A minibinder against a Clostridium DUF4489 protein

The target, a DUF4489 domain-containing protein from Clostridium: MSEVILRANSGGVGPFPVFTTPLVEEMPVVSVSIDTTQLRNPATLLTFTAQINMPAELNVNLAFTIKKYSSQGGVQTIGGTYVFSSIAELLEAEAFSFQFFDNGNARGNFTYAVQVAPNSFIGIAPGLTITNAVLSALAVEQA

The starting design, a minibinder of 63 residues: PDYDKMTDEELKKAAQELYDSGDYPKSELSYLYRDADGKVFFFFKNGYVFIVSPDDVNVYKDK

Structure prediction before any mutation:
Amino acid sequence: MSEVILRANSGGVGPFPVFTTPLVEEMPVVSVSIDTTQLRNPATLLTFTAQINMPAELNVNLAFTIKKYSSQGGVQTIGGTYVFSSIAELLEAEAFSFQFFDNGNARGNFTYAVQVAPNSFIGIAPGLTITNAVLSALAVEQA
Amino acid sequence: PDYDKMTDEELKKAAQELYDSGDYPKSELSYLYRDADGKVFFFFKNGYVFIVSPDDVNVYKDK
């Protein structure tokens, strides 16, 4: 039977203006740590989900990225840029999620962090929040 | 130290002291982030990132 490890953590960010010019390029939303040293040929499925709460009459364009911190002292951006884009006419709450399959064979103690930045900043109004954010890491042995 | 229990002002001082105690190029703390599980991230302007908990300090360099 293949071994499976599940780790998960919750988080959030806001209310913004924390993304106002000329500041922080990216902010952590949530991170999760997982130790795969006991798994043979591990691969990890990352799942992020959150609620994005938007003030009325706001154009929202947010870029989410995944950072992988490894015990070798490395920081990698893995996967792509996951974009949330919406036009809020009324106060709205929208679900947003993405997955990335980290299919490297390297064992280790990793920390994955989802970070967010305005993809096109101008127009983010105070009052935007990201809530109920969860990042899970499901690591499996591959035969 | 129990970083999760510090005020933001205490954390900023502790982060800079921890950084300055090591053999790193001069830099200043840019911001900090508290994770829900008690980890704290210190982001330095030169790309160094410290992930700390009561029992552990891990240092990384972002490009």

The site lay mostly on the target's strands, where P28 and Y69 offered rings to pack against and N9 and S31 offered hydrogen bonds. The binder met it with four strands of its own. Binder Y31, Y33 and F43 gathered around target P28, while binder F41, V49, I51 and Y60 surrounded target Y69. Binder D35 hydrogen-bonded to target N9 and S31, and binder D62 formed a salt bridge with target K67. Nothing was measured experimentally; all structures and changes in binding were a model's predictions.

Trial 1. The starting design received three mutations: Y to K at position 31, D to A at position 35 and Y to N at position 60. Computed binding went down sharply, and the variant could not be placed reliably. The tyrosines had rested against target P28 and Y69, and the aspartate had bonded to target N9 and S31. Any of these losses could have mattered.

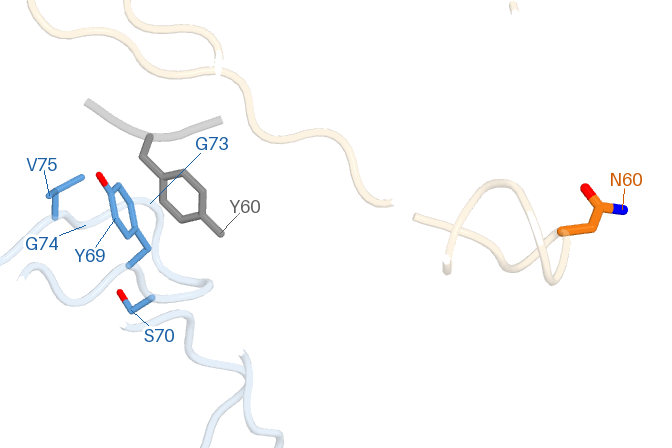
Y to N at position 60, overlaid on the earlier pose near target Y69 and V75, with the old side chain gray, the new one orange and target residues blue. These views use one predicted model apiece and draw its polar contacts as dashes; the text counts only contacts that most of the models share.

Trial 2. With F to L at position 41, V to Y at position 49 and K to R at position 61, computed binding fell far below that of the starting design. Binder F41 and V49 had both touched target Y69, whereas K61 had been peripheral. A bulky tyrosine may have crowded that cluster, but no dependable pose emerged to show it.

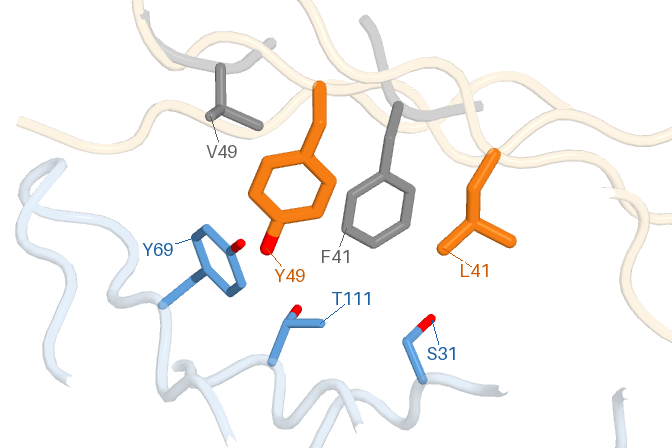
F to L at position 41 and V to Y at position 49, with target S31, Y69 and T111.

Trial 3. Pairing F to R at position 41 with V to F at position 59 sent computed binding steeply down. Binder V59 had only grazed target G73, while F41 had lain against target Y69. Burying a charge there was plausibly costly, although the variant's placement was uncertain.

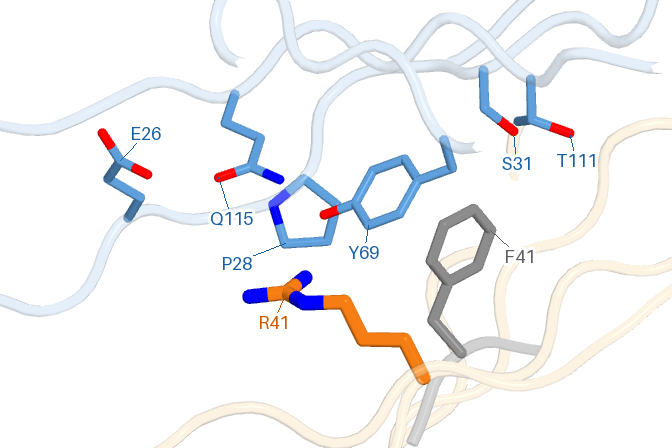
F to R at position 41, with target S31, Y69 and T111.

Trial 4. A single mutation, D to N at position 35, lowered computed binding. The aspartate had hydrogen-bonded to target N9 and S31. An amide can make similar bonds, and without a trustworthy pose the decline went unexplained.

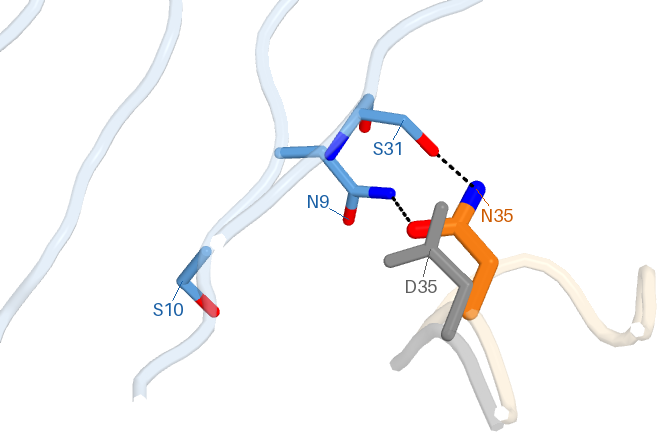
D to N at position 35, beside target N9, S10 and S31.

Trial 5. After Y to F at position 33 and A to G at position 36, computed binding went up sharply, and this variant became the running best. The tyrosine had touched target P28 and bonded to the backbone of V29; the phenylalanine lay across target P28, V29 and V30. The glycine gave up the alanine's faint contact with target N9 and S10. Broader nonpolar packing, a freer backbone or both may have helped.

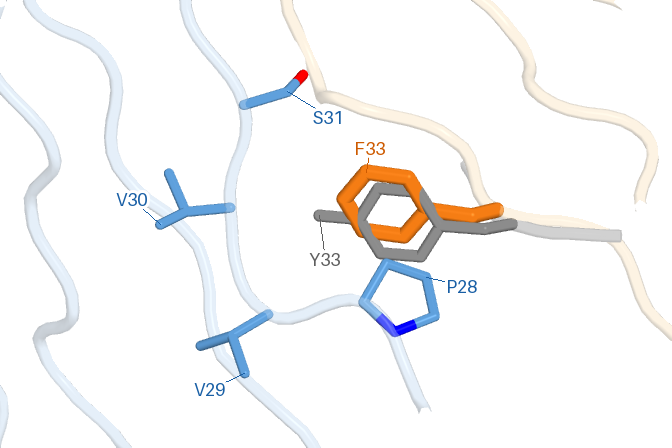
Y to F at position 33, against target P28, V29, V30 and S31.

Trial 6. Changing F to V at position 41 raised computed binding, and the mutation was kept. The ring had pressed on target S31 and Y69, whereas valine only brushed S31 and T111. Elsewhere, binder Y31 reached target M27, binder F33 reached target S31, and the backbone of binder R34 bonded to target N9. Some earlier polar contacts disappeared, including the salt bridge to target K67. The smaller side chain probably let the first strand settle more closely.

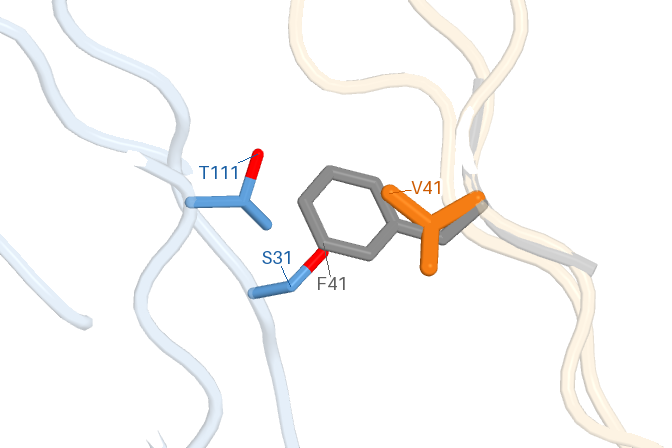
F to V at position 41 near target S31 and T111, with the old binder overlaid on the new pose.

Trial 7. The mutations were T to S at position 7, D to N at position 35 and K to R at position 63. Computed binding went up, and all three passed into the running best. Binder position 7 had no lasting contact before or after. Binder N35 kept the aspartate's hydrogen bonds to target R7, N9, S31 and the S33 side chain, losing that to the S33 backbone. Where the lysine had skimmed target E26, arginine formed a salt bridge with target E25. That pairing was a plausible contributor, but was not tested alone.

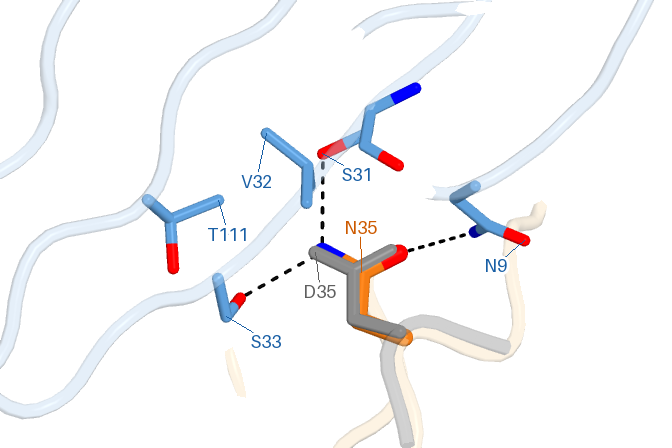
D to N at position 35, with target N9, S31, V32 and S33.

Trial 8. Reverting G to A at position 36 brought computed binding down. Glycine had scarcely touched target R7 and alanine made no stable contact, so contacts offered little explanation. Glycine may have allowed a backbone shape that suited neighboring binder N35.

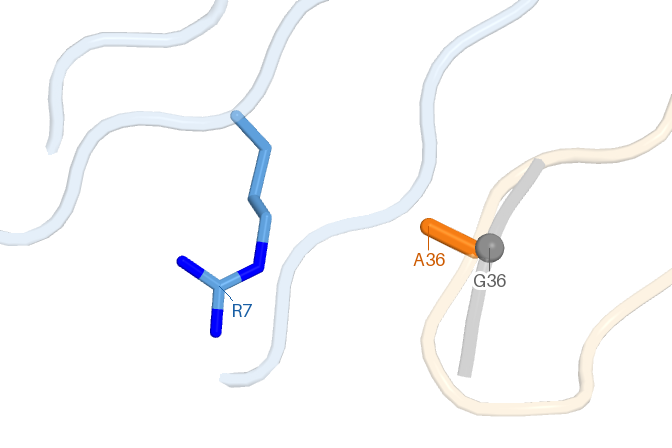
G to A at position 36, near target R7.

Trial 9. With Y to L at position 60, computed binding declined. Leucine still met target Y69 and G74 and added V75, while binder N58 reached target S71. However, the tyrosine's packing on target S70 and its hydrogen bond to that residue's backbone were gone. Nonpolar contact apparently could not replace a ring with a polar tip.

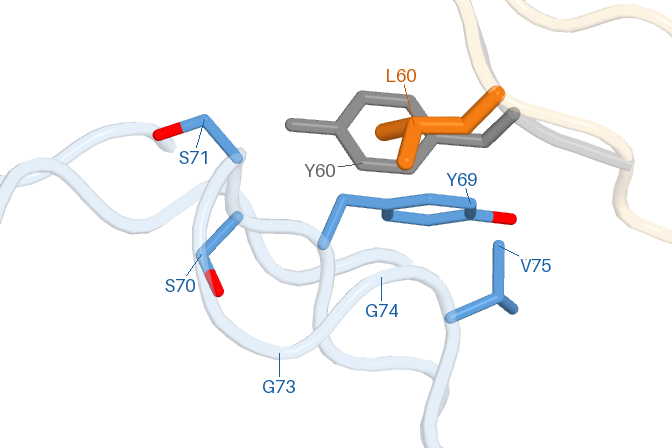
Y to L at position 60, among target Y69, S70, G74 and V75.

Trial 10. Together, Y to R at position 60 and K to I at position 61 drove computed binding far down and left no credible pose. The lysine had hardly met target V75, so removing the tyrosine from target Y69, S70 and G74 seemed the likelier cause.

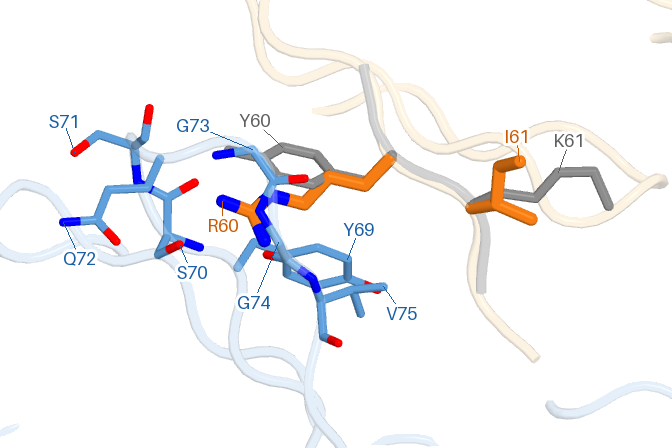
Y to R at position 60 and K to I at position 61, overlaid on the earlier pose near target Y69, S70 and V75.

Trial 11. The combination of N to E at position 35 and V to L at position 49 lowered computed binding. Leucine rested on target Y69 as valine had. Glutamate still bonded to target S31 and S33 but no longer to N9, and binder F33 lost touch with target S31. The longer, charged side chain may have fitted this polar patch less well.

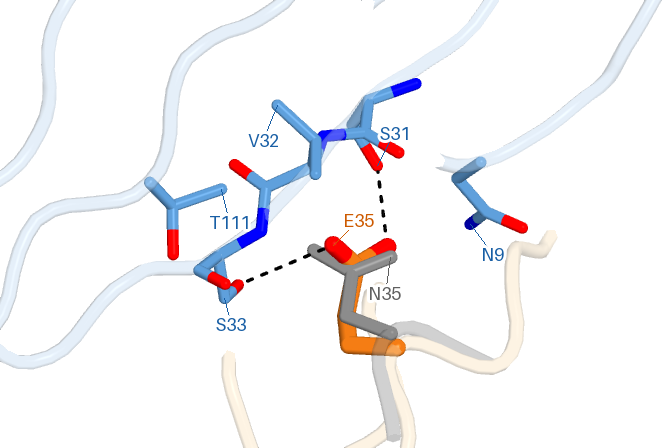
N to E at position 35, with target N9, S31 and S33.

Trial 12. This variant carried F to Y at position 33, N to H at position 58 and R to Q at position 63. Computed binding went down. Tyrosine preserved the ring's packing and added hydrogen bonds to the target backbone at P28 and V29, while binder position 58 stayed marginal. Glutamine gave up the salt bridge to target E25, the most evident loss.

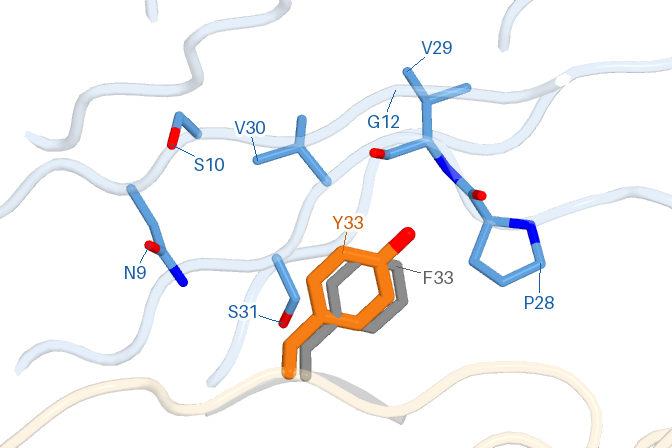
F to Y at position 33, beside target P28, V29, V30 and S31.

Trial 13. On changing F to S at position 33 and I to W at position 51, computed binding dropped steeply. Of the target stretch from P28 to S31, serine reached only P28. Tryptophan met target S31 and A113 instead of Y69 and T111, and the whole binder shifted. Removing bulk in one place and adding it in another probably spoiled the fit.

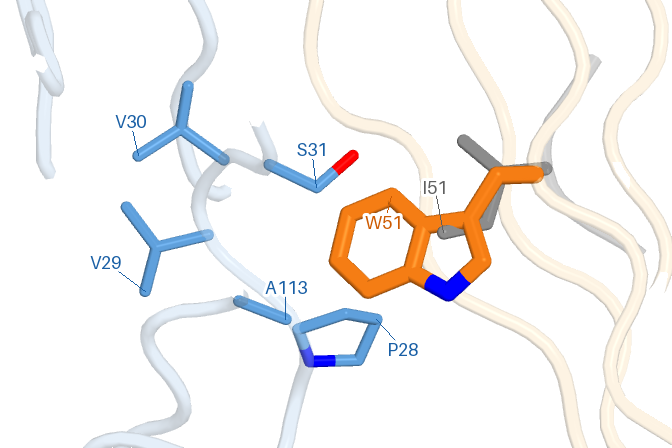
I to W at position 51 near target S31 and A113, with the old binder overlaid on the new pose.

Trial 14. The mutations F to H at position 33 and R to K at position 34 left computed binding about level, and neither was kept. Histidine retained most of the ring's packing and hydrogen-bonded to target P28 and S31. Binder position 34 still bonded to target N9 through its backbone, which plausibly made the side chain exchangeable.

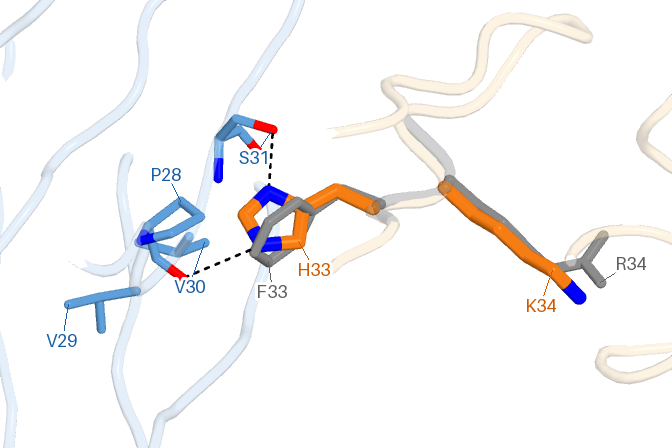
F to H at position 33 and R to K at position 34, with target P28, V30 and S31.

Trial 15. With F to Y at position 43 and R to M at position 63, computed binding fell. Tyrosine stayed on target P28 and gained a hydrogen bond to target Y69, but methionine made no persistent contact. As in trial 12, new hydrogen bonding seemed not to make up for the lost salt bridge to target E25, though the added hydroxyl could have carried its own cost.

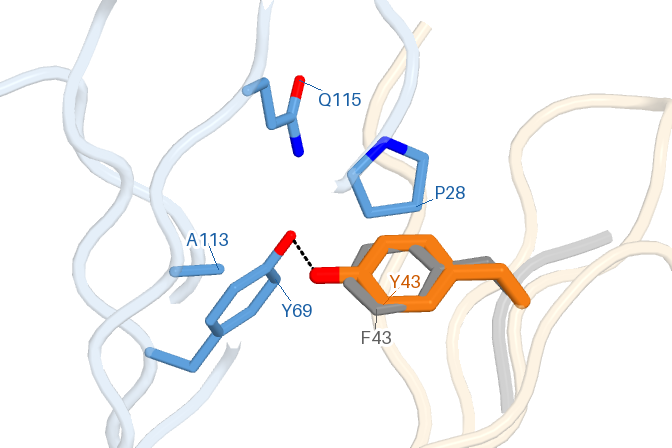
F to Y at position 43, near target P28 and Y69.

Trial 16. After S to M at position 30 and F to Y at position 33, computed binding was essentially unchanged, and the running best stood. Methionine reached target M27 and P28, which serine had not. Tyrosine kept the ring's contacts, added target G11 and bonded to the target backbone at G12, P28 and V29. The wider interface brought no predicted gain, perhaps because polar groups must shed water to pair.

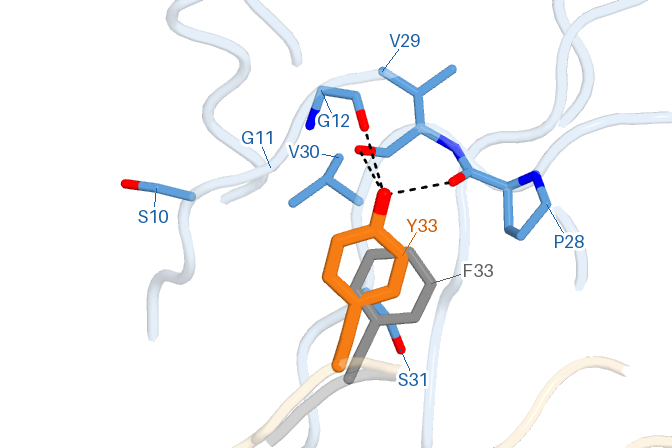
F to Y at position 33, with target G11, G12, P28 and V29.

Trial 17. Combining P to M at position 1, N to D at position 35 and G to A at position 36 took computed binding sharply down. Binder position 1 had no steady contact either way. Binder D35 held target V32 and S33 but lost the bonds to R7, N9 and S31. Alanine alone had cost less in trial 8, suggesting that aspartate added to the damage in this setting.

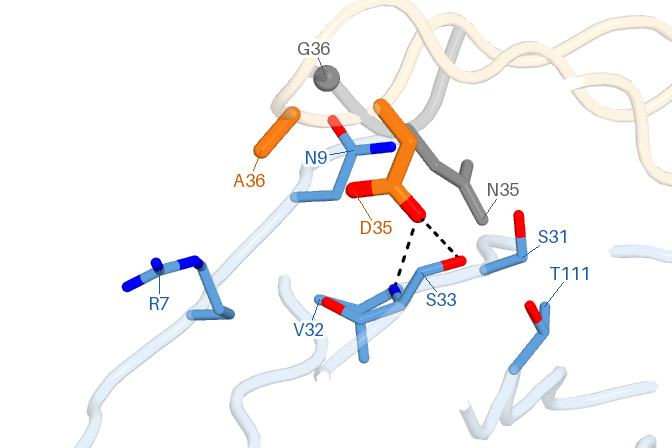
N to D at position 35 and G to A at position 36, with target R7, N9, S31 and S33.

Trial 18. The lone mutation D to L at position 62 produced a large fall in computed binding. Aspartate had hydrogen-bonded to target Y69 and Q115. Leucine, similar in shape, lay against target K67 and Y69 but could make neither bond, so the polar pairing appeared to be what mattered.

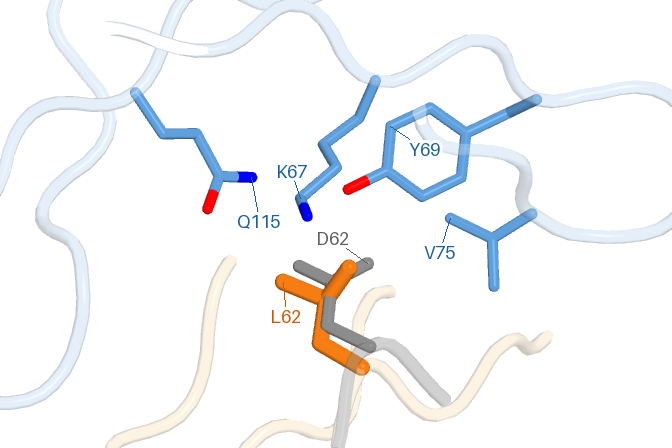
D to L at position 62, among target K67, Y69 and Q115.

The best design overall came from trial 7, with computed binding far above the start and a confidently predicted interface. It carried T to S at position 7, Y to F at position 33, D to N at position 35, A to G at position 36, F to V at position 41 and K to R at position 63.

Its sequence: PDYDKMSDEELKKAAQELYDSGDYPKSELSYLFRNGDGKVVFFFKNGYVFIVSPDDVNVYKDR

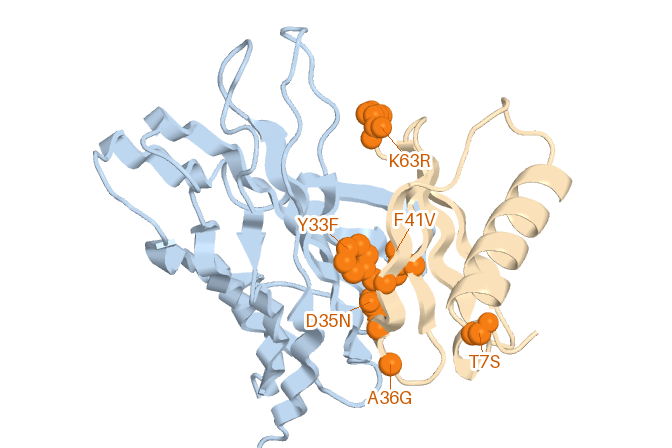
The final complex, with the target pale blue, the binder pale orange and side chains that differ from the start as orange spheres.

Along the binder's first strand, the predictions favored a ring at position 33 over target P28 to S31. Phenylalanine served, and histidine and tyrosine each appeared in a comparable variant. Binder Y31 and F43 completed the cover of target P28. Binder N35, followed by glycine, suited the polar patch of target N9, S31 and S33, although that preference depended on context, since aspartate had fared better in the starting design.

Around target Y69, the predictions favored compact nonpolar side chains at binder positions 49 and 51, tyrosine at 60 and a hydrogen-bonding aspartate at 62. They also preferred valine to phenylalanine at binder position 41, and arginine at 63 opposite target E25. The clearest changes to avoid were leucine at binder position 60 or 62 and alanine at 36, each tested alone. Extra bulk at 49 or 51, a charge at 41, serine at 33 and a neutral residue at 63 were disfavored only in combination with other mutations.